Redesigning an antibody Fv against an HPr family phosphocarrier protein

The target, an HPr family phosphocarrier protein from Eubacteriales: MKEYTYQVKNELGMHARPAGMFVKLAKQSQSVIEIQKGDKKVNVSRLLAVMGMGIRQGDTITLTVDGPDEEQVFPEVQKVCDEIL

The starting Fv, numbered sequentially along each chain: VH: QVQLQQSGPGLVKPSQTLSLTCGISGDSITSSFVDWNWLRQSPSRGLEWLGRTNVGDYGQNDYAVSMKSRITINPDTSRNQFSLQLNSVTPEDTAVYYCARDDMDTEDTDGDGLDVWGRGTLVTVSS VL: QSVLTQPPSASGTPGQRVTISCSGSSSNIFIISVNWYQQVPGKPPKLLIYYSKKRPSGVSDRFSGSKSGTSASLAISGLQSEDEADYYCEAEVLKLNAAVFGGGTKLTVL

Predicted complex (target, then binder):
Amino acid sequence: MKEYTYQVKNELGMHARPAGMFVKLAKQSQSVIEIQKGDKKVNVSRLLAVMGMGIRQGDTITLTVDGPDEEQVFPEVQKVCDEIL
Amino acid sequence: QVQLQQSGPGLVKPSQTLSLTCGISGDSITSSFVDWNWLRQSPSRGLEWLGRTNVGDYGQNDYAVSMKSRITINPDTSRNQFSLQLNSVTPEDTAVYYCARDDMDTEDTDGDGLDVWGRGTLVTVSS
Amino acid sequence: QSVLTQPPSASGTPGQRVTISCSGSSSNIFIISVNWYQQVPGKPPKLLIYYSKKRPSGVSDRFSGSKSGTSASLAISGLQSEDEADYYCEAEVLKLNAAVFGGGTKLTVL
Repeated sequence: MKEYTYQVKNELGMHARPAGMFVKLAKQSQSVIEIQKGDKKVNVSRLLAVMGMGIRQGDTITLTVDGPDEEQVFPEVQKVCDEIL
Repeated sequence: QVQLQQSGPGLVKPSQTLSLTCGISGDSITSSFVDWNWLRQSPSRGLEWLGRTNVGDYGQNDYAVSMKSRITINPDTSRNQFSLQLNSVTPEDTAVYYCARDDMDTEDTDGDGLDVWGRGTLVTVSS
Repeated sequence: QSVLTQPPSASGTPGQRVTISCSGSSSNIFIISVNWYQQVPGKPPKLLIYYSKKRPSGVSDRFSGSKSGTSASLAISGLQSEDEADYYCEAEVLKLNAAVFGGGTKLTVL
């Protein structure tokens, strides 16, 4: 299992575009990708659930990747966070 | 089913504004998880993405860096269409212009990319 | 000039398999999700492959896509004369919220 803690920089937070990029990763992965904010934990394949988490600029979130291809998937999760979130 | 109908003048003089319109049938410009795009194509530059508008979700436009100073994309929800305006054109802006739909994937759908295209509009910039 | 690099041309004979490469020159390219388009002269581009490997409904299974590292590939098996067209790859530049296209590959069927 790989874990990445990130402070959101995007002014719009977790809107449809970054959420959609995580859905693309989940659909091409054999690993489970989850996002956590406080007590809320959601599988990123669930687009509407992710957008409903209320993730805003400045929030701290944790991404986890757990599965057989986690070594290939985890850098891409970090990239989505670092570059558009 | 979904169709895009382009309209606008095919000849524009240098330094003027290029204006094109893309009408949408079989879908709504306000649909969630859909981006509405403008592109162009010329023999010298190939296929170029110009920008997009998203109305149904985050209400923002994104523009190619090279175009940001001259481009505006305007959605018109009452007419179910979106327009392209490109200011201060030069002969280098001569191209075939396309509008296209990008339908984003959701947990209940399977699809991505520019899946519906207009027929194209040749715009010549010349005196 | 494009941040996605494709060979300018490719060729094959009927029945052969041809591959077309697409390489990202910048770390900002989201190469994991590459789309491919076919353009027959006089027509708009047509979506051929999305998510680097998936086909839309109505696209022949002779077309397939793959990815490896910073590259994507389109393969056409059982080459036919109607496959003669231009092929473009496309990806997102995440940091810029922008799409980018490769320079295109002209496929000739000999």

All structures and binding outcomes here are computer predictions, not measurements.

Trial 1. Heavy T109I replaced a CDR-H3 threonine that made a backbone hydrogen bond to target K27. The predicted affinity held about steady. The isoleucine found no lasting contact, so that bond was probably dispensable. The starting design remained the parent sequence.

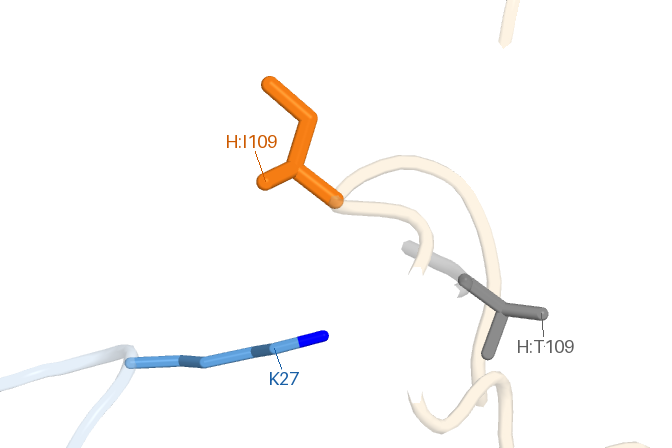
Heavy T109I near target K27, with the old side chain gray, the new one orange and the target blue. The close-ups each come from a single predicted structure, whose polar contacts are dashed; some don't hold up in repeat predictions, and the text doesn't count them.

Trial 2. Heavy Y58T + light S27A + light L94K changed a tyrosine lying against target H15 and R17, a serine with no regular contact, and a leucine resting on target M21, K79, V80 and I84. The modelled hold on the target was far weaker, with no reliable binding mode. A lysine on that largely hydrophobic patch is a plausible cause, though the changes were not tested separately.

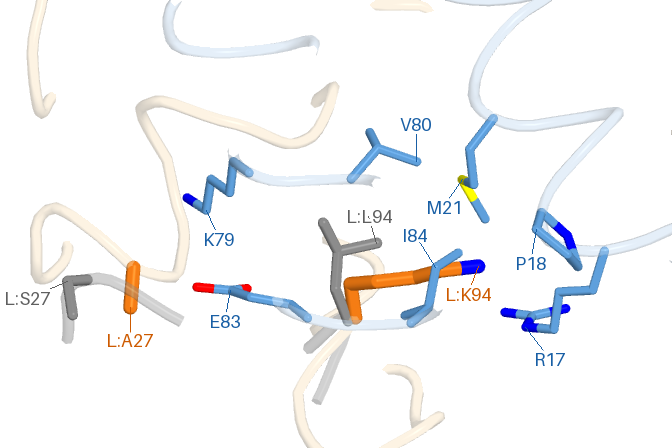
Light L94K and S27A on the parent's pose, with target M21, K79, V80 and I84.

Trial 3. Light I32N altered a CDR-L1 isoleucine that touched target L25 and E76. Predicted recognition was far poorer, and no convincing complex formed. This single change suggests that the surface around target L25 needs a nonpolar partner, which a small polar amide cannot provide.

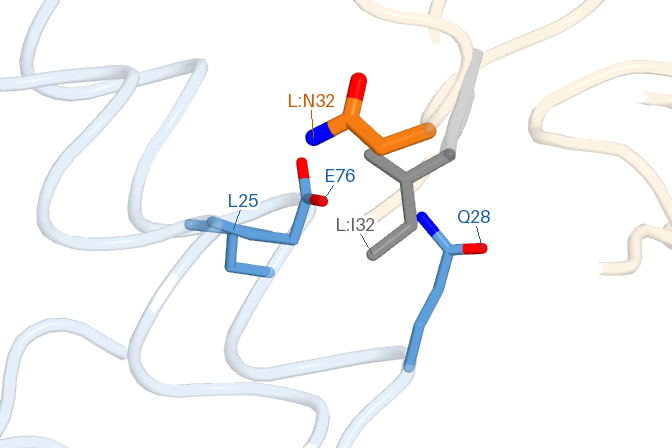
Light I32N on the parent's pose, with target L25, Q28 and E76.

Trial 4. Heavy R52E reversed a positive charge sitting close to target R17. The change seemed to hurt predicted binding. The glutamate only grazed R17, and although some new contacts appeared, heavy F33 and D57 left target A16 and heavy Y58 left target H15. The arginine may help organize these loops despite its charge.

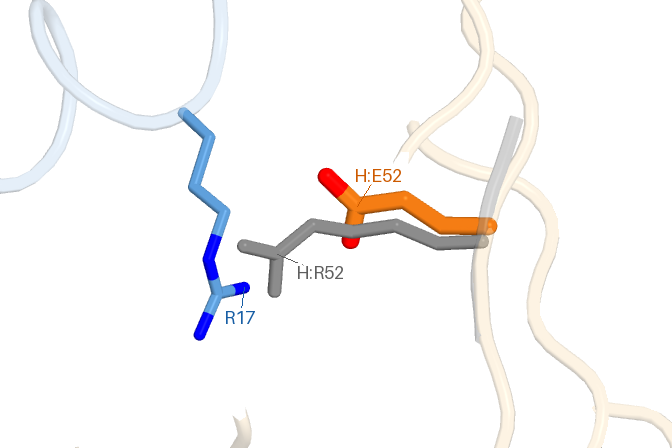
Heavy R52E beside target R17.

Trial 5. Heavy T109Y put an aromatic ring on the residue whose backbone bonded to target K27. Computed binding was essentially untouched. The tyrosine settled on target L47 and L48, and heavy D108 took over the bond to K27, while heavy E107 lost target R46. The loop apparently traded contacts without net gain.

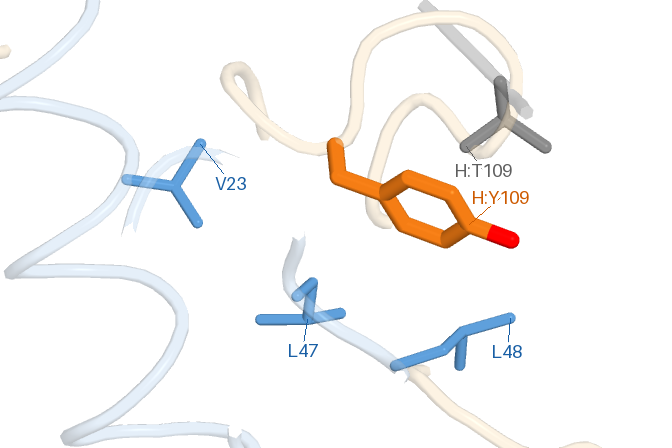
Heavy T109Y with target V23, L47 and L48.

Trial 6. Heavy Y58I + light I32M + light L94Q replaced the tyrosine on target H15 and R17, the isoleucine on target L25 and E76, and the leucine on the patch around target M21 and V80. Predicted affinity fell sharply, leaving no dependable placement. The blame cannot be divided, but as in trial 2, a polar side chain at light 94 may have suited that patch badly.

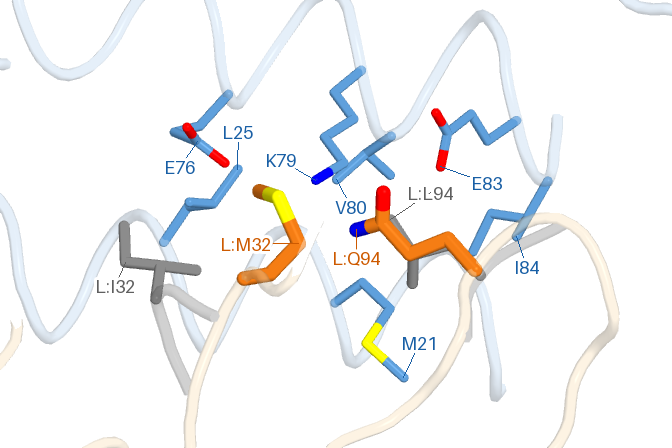
Light L94Q and I32M on the parent's pose, with target M21, L25, V80 and I84.

Trial 7. Heavy T109P introduced proline at the threonine that bonded to target K27. The modelled hold was weaker. Proline lay against K27, and heavy E107 lost target R46. Since the tyrosine variant lost that contact harmlessly, proline's restriction of the backbone is the likelier explanation.

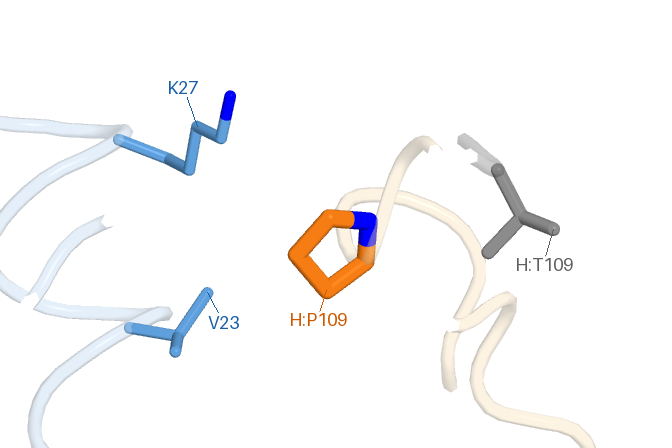
Heavy T109P with target V23 and K27.

Trial 8. Heavy D110E lengthened a CDR-H3 acid that had no regular target contact. Predicted recognition was better. The glutamate made no lasting contact either, but heavy E107 now lay against target L48 and hydrogen-bonded to its backbone, while heavy F33 lost target M51. The benefit probably came indirectly, through the seating of the loop. This variant became the parent sequence.

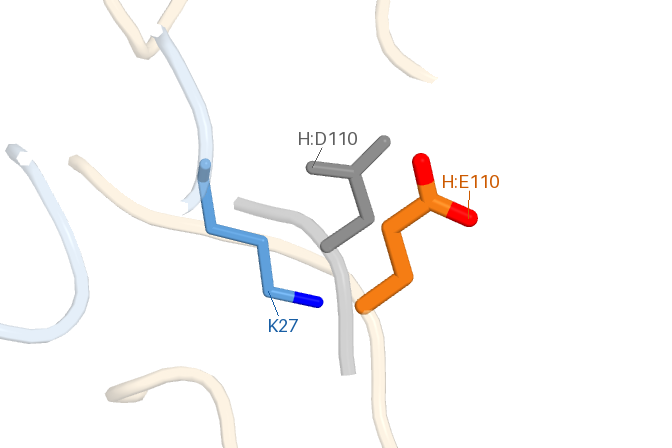
Heavy D110E near target K27.

Trial 9. Heavy S32A + heavy L114M changed two residues, in CDR-H1 and CDR-H3, that made no persistent contact. The pair seemed to help predicted binding. The alanine just brushed target A16 and the methionine stayed clear of the target. However, heavy D57 gained hydrogen bonds to target H15 and the A16 backbone, as heavy F33 left A16. Either change might have nudged the neighboring loops, and both entered the parent sequence.

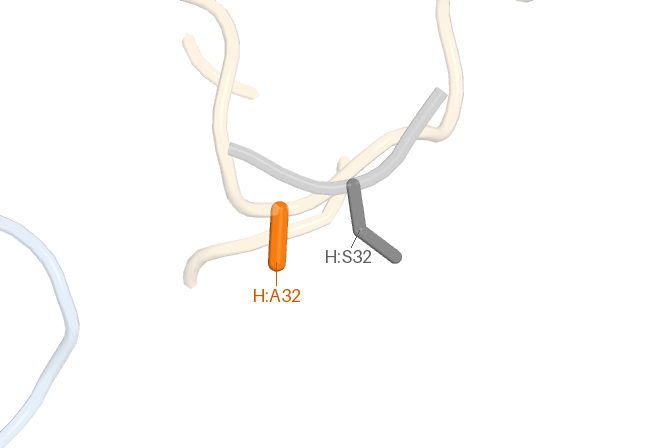
Heavy S32A, with no target residue close enough to draw.

Trial 10. Light E92L replaced a CDR-L3 glutamate that formed a salt bridge with target R17 and touched target M21. Computed binding was compromised. Leucine kept the M21 contact but could not pair with the arginine, and light K95 lost target E83. The charge probably mattered more here than added hydrophobicity.

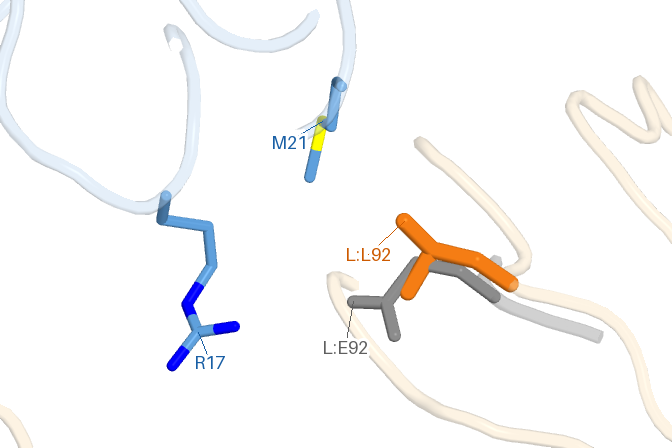
Light E92L with target R17 and M21.

Trial 11. Heavy E107Y + light E92Y exchanged two acids for tyrosines. The first had been salt-bridged to target R46 and bonded to the target A49 backbone, and the second paired with target R17. Predicted affinity declined steeply. The rings touched target L48 and M21 respectively, but those polar interactions were gone. The drop exceeded that for light E92L, which could reflect the loss of heavy E107, the bulk at light 92, or both.

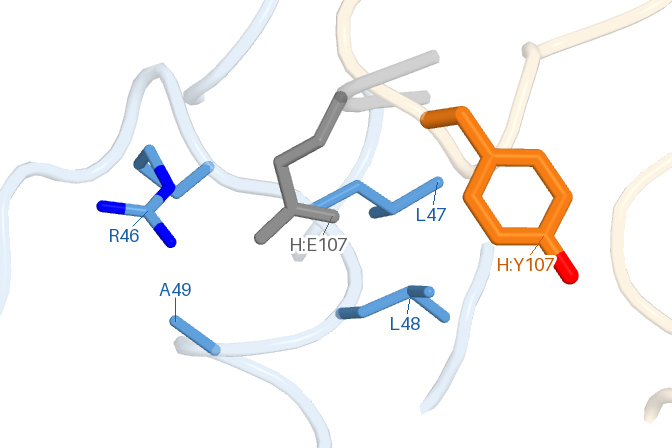
Heavy E107Y with target R46, L47, L48 and A49.

Trial 12. Heavy Y58A + light F30Y trimmed a ring that now lay on target L12 and H15, and added a hydroxyl to one on target E76 and K79. The modelled hold was about unchanged. The alanine lost its contacts, the new tyrosine kept the phenylalanine's, and heavy E110 gained a salt bridge to target K27. Unless gains masked its loss, the heavy Y58 ring was dispensable, which points further toward the light changes in trials 2 and 6.

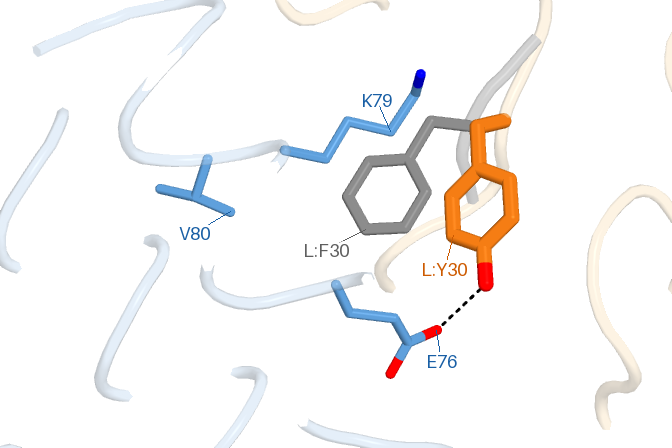
Light F30Y with target E76, K79 and V80.

Trial 13. Heavy S31T + heavy D108E + light I32V made three conservative changes. Only the isoleucine had lasting contacts, lying on target M21, K24 and L25 with a backbone bond to target Q28. Predicted recognition was poorer. Valine kept L25 and Q28 and touched target E76, but lost M21 and K24, while heavy D57 lost its bonds to target H15 and A16. Either loss could have contributed, and neither can be pinned on one change.

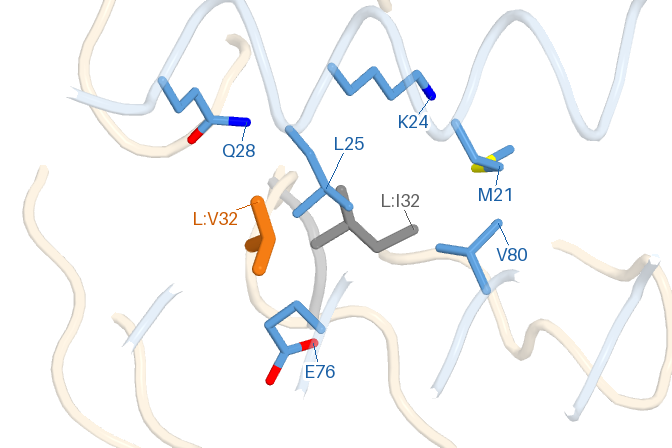
Light I32V with target M21, K24, L25, Q28 and E76.

Trial 14. Heavy D57G + light N97D changed an aspartate bonded to target H15 and the backbone of target A16 and R17, and an asparagine bonded to R17. The pair seemed to hurt predicted binding. Light D97 formed a salt bridge with R17, but the glycine contacted nothing, and heavy Y58 and Q60 also came off the target. Losing the CDR-H2 anchor probably outweighed the new ion pair.

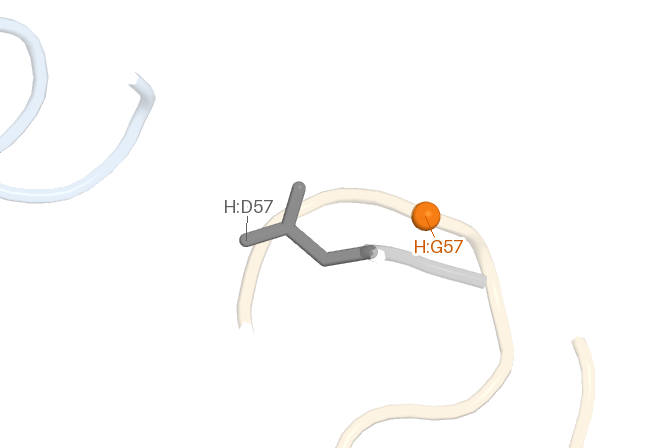
Heavy D57G, with no target residue within drawing range.

Trial 15. Heavy Q60R + light I29V + light V93I changed a glutamine touching target L12 and two residues without regular contacts. Computed binding was improved. The arginine lay against target R17 despite their like charges, light I93 grazed R17, and light V29 made no contact. Heavy F33 regained target M51, and heavy E107 bonded to the target L47 backbone. Arginines can stack when nearby acids offset their charge, which may apply here, though no change was isolated. All three entered the parent sequence.

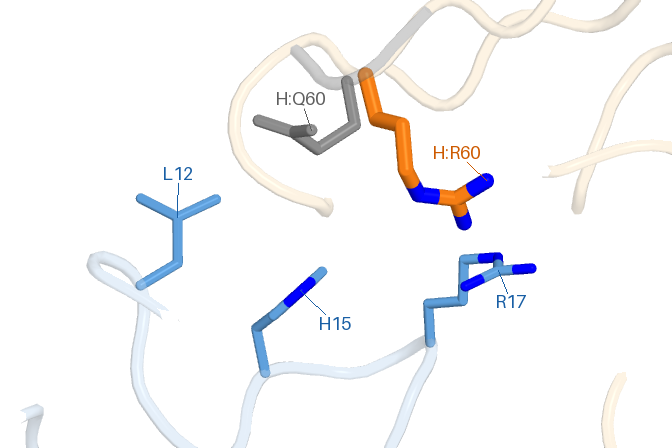
Heavy Q60R with target L12, H15 and R17.

Trial 16. Heavy D57I + light F30L replaced the aspartate bonded to target H15, A16 and R17, and the ring lying on target E76, K79 and V80. Predicted affinity dropped greatly, and no credible pose emerged. Isoleucine cannot accept the aspartate's hydrogen bonds and, unlike glycine, may also crowd the site. The loss of the aromatic ring could have added to the damage.

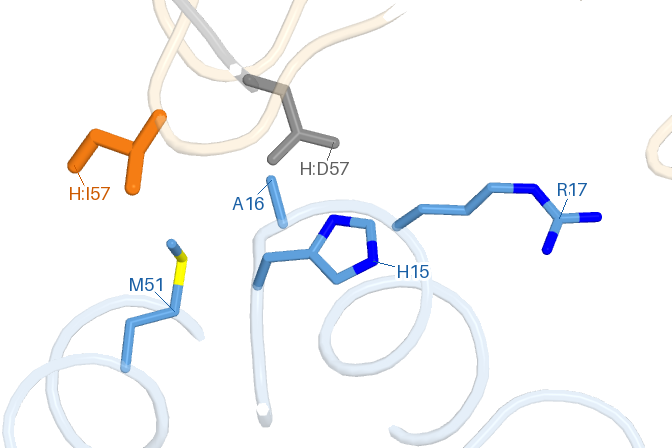
Heavy D57I on the parent's pose, with target H15, A16, R17 and M51.

Trial 17. Heavy R60L + light S52L substituted leucines for the arginine against target R17 and a serine hydrogen-bonded to target Q28. The modelled hold was weaker. Heavy L60 moved onto target L12, light L52 touched Q28 without bonding, and light I32 lost target M21. Nonpolar contact apparently did not make up for one or both of the original interactions.

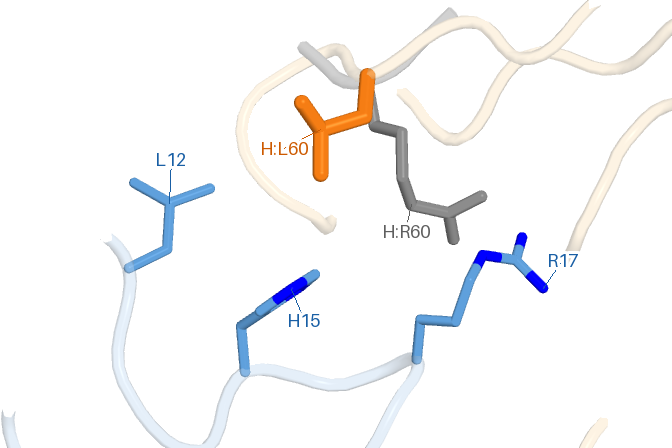
Heavy R60L with target L12, H15 and R17.

Trial 18. Heavy F33W enlarged the CDR-H1 ring resting on target L47, L48 and M51. Predicted recognition was essentially intact. Tryptophan kept only L48, while heavy T106 also reached that leucine and heavy E107 formed a salt bridge with target R46. These shifts may have cancelled out, and the parent sequence kept phenylalanine.

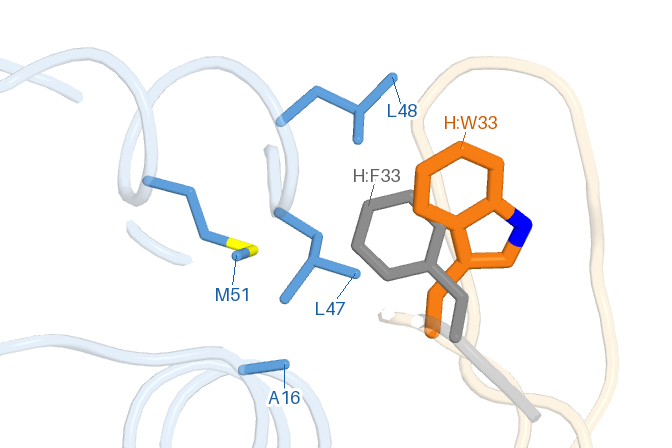
Heavy F33W with target A16, L47, L48 and M51.

The best design came from trial 15 and was predicted to bind far better than the start, with a confidently modelled interface. It carried heavy S32A + Q60R + D110E + L114M and light I29V + V93I.

Its sequence: VH: QVQLQQSGPGLVKPSQTLSLTCGISGDSITSAFVDWNWLRQSPSRGLEWLGRTNVGDYGRNDYAVSMKSRITINPDTSRNQFSLQLNSVTPEDTAVYYCARDDMDTEDTEGDGMDVWGRGTLVTVSS VL: QSVLTQPPSASGTPGQRVTISCSGSSSNVFIISVNWYQQVPGKPPKLLIYYSKKRPSGVSDRFSGSKSGTSASLAISGLQSEDEADYYCEAEILKLNAAVFGGGTKLTVL

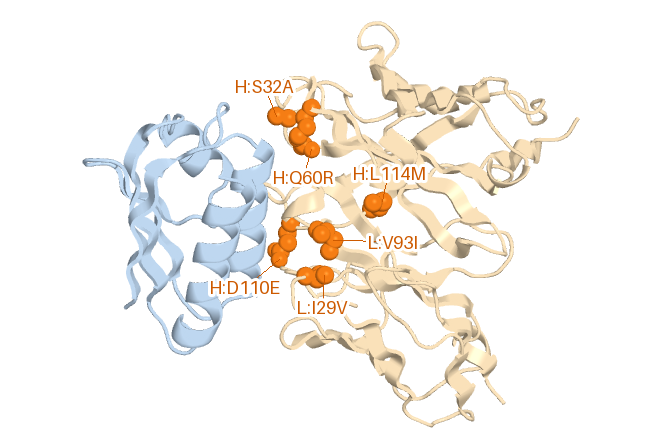
The final complex, with the target pale blue, the binder pale orange and the changed side chains as orange spheres.

The predictions favor a binder that meets the target's H15 to R17 segment with precise polar contacts: an aspartate at heavy 57, a glutamate at light 92, and arginine retained at heavy 52 and probably heavy 60. They also favor a glutamate at heavy 107 for target R46 and the backbone just beyond it. Heavy D105 and D112 paired with target K27 and K24, but were never varied.

The nonpolar surfaces appear to want isoleucine at light 32 against target L25, leucine at light 94 on target M21, V80 and I84, and aromatic rings at light 30 and heavy 33. Of these, only light 32 was shown by a single change to be sensitive. Heavy 58 and 109 looked more forgiving, and gains came largely with modest changes beside the existing contacts. The predictions argue against polar residues at light 32 or 94, proline at heavy 109, trading the anchoring acids for hydrophobic side chains, and reversing a charge merely because it lies near a like one.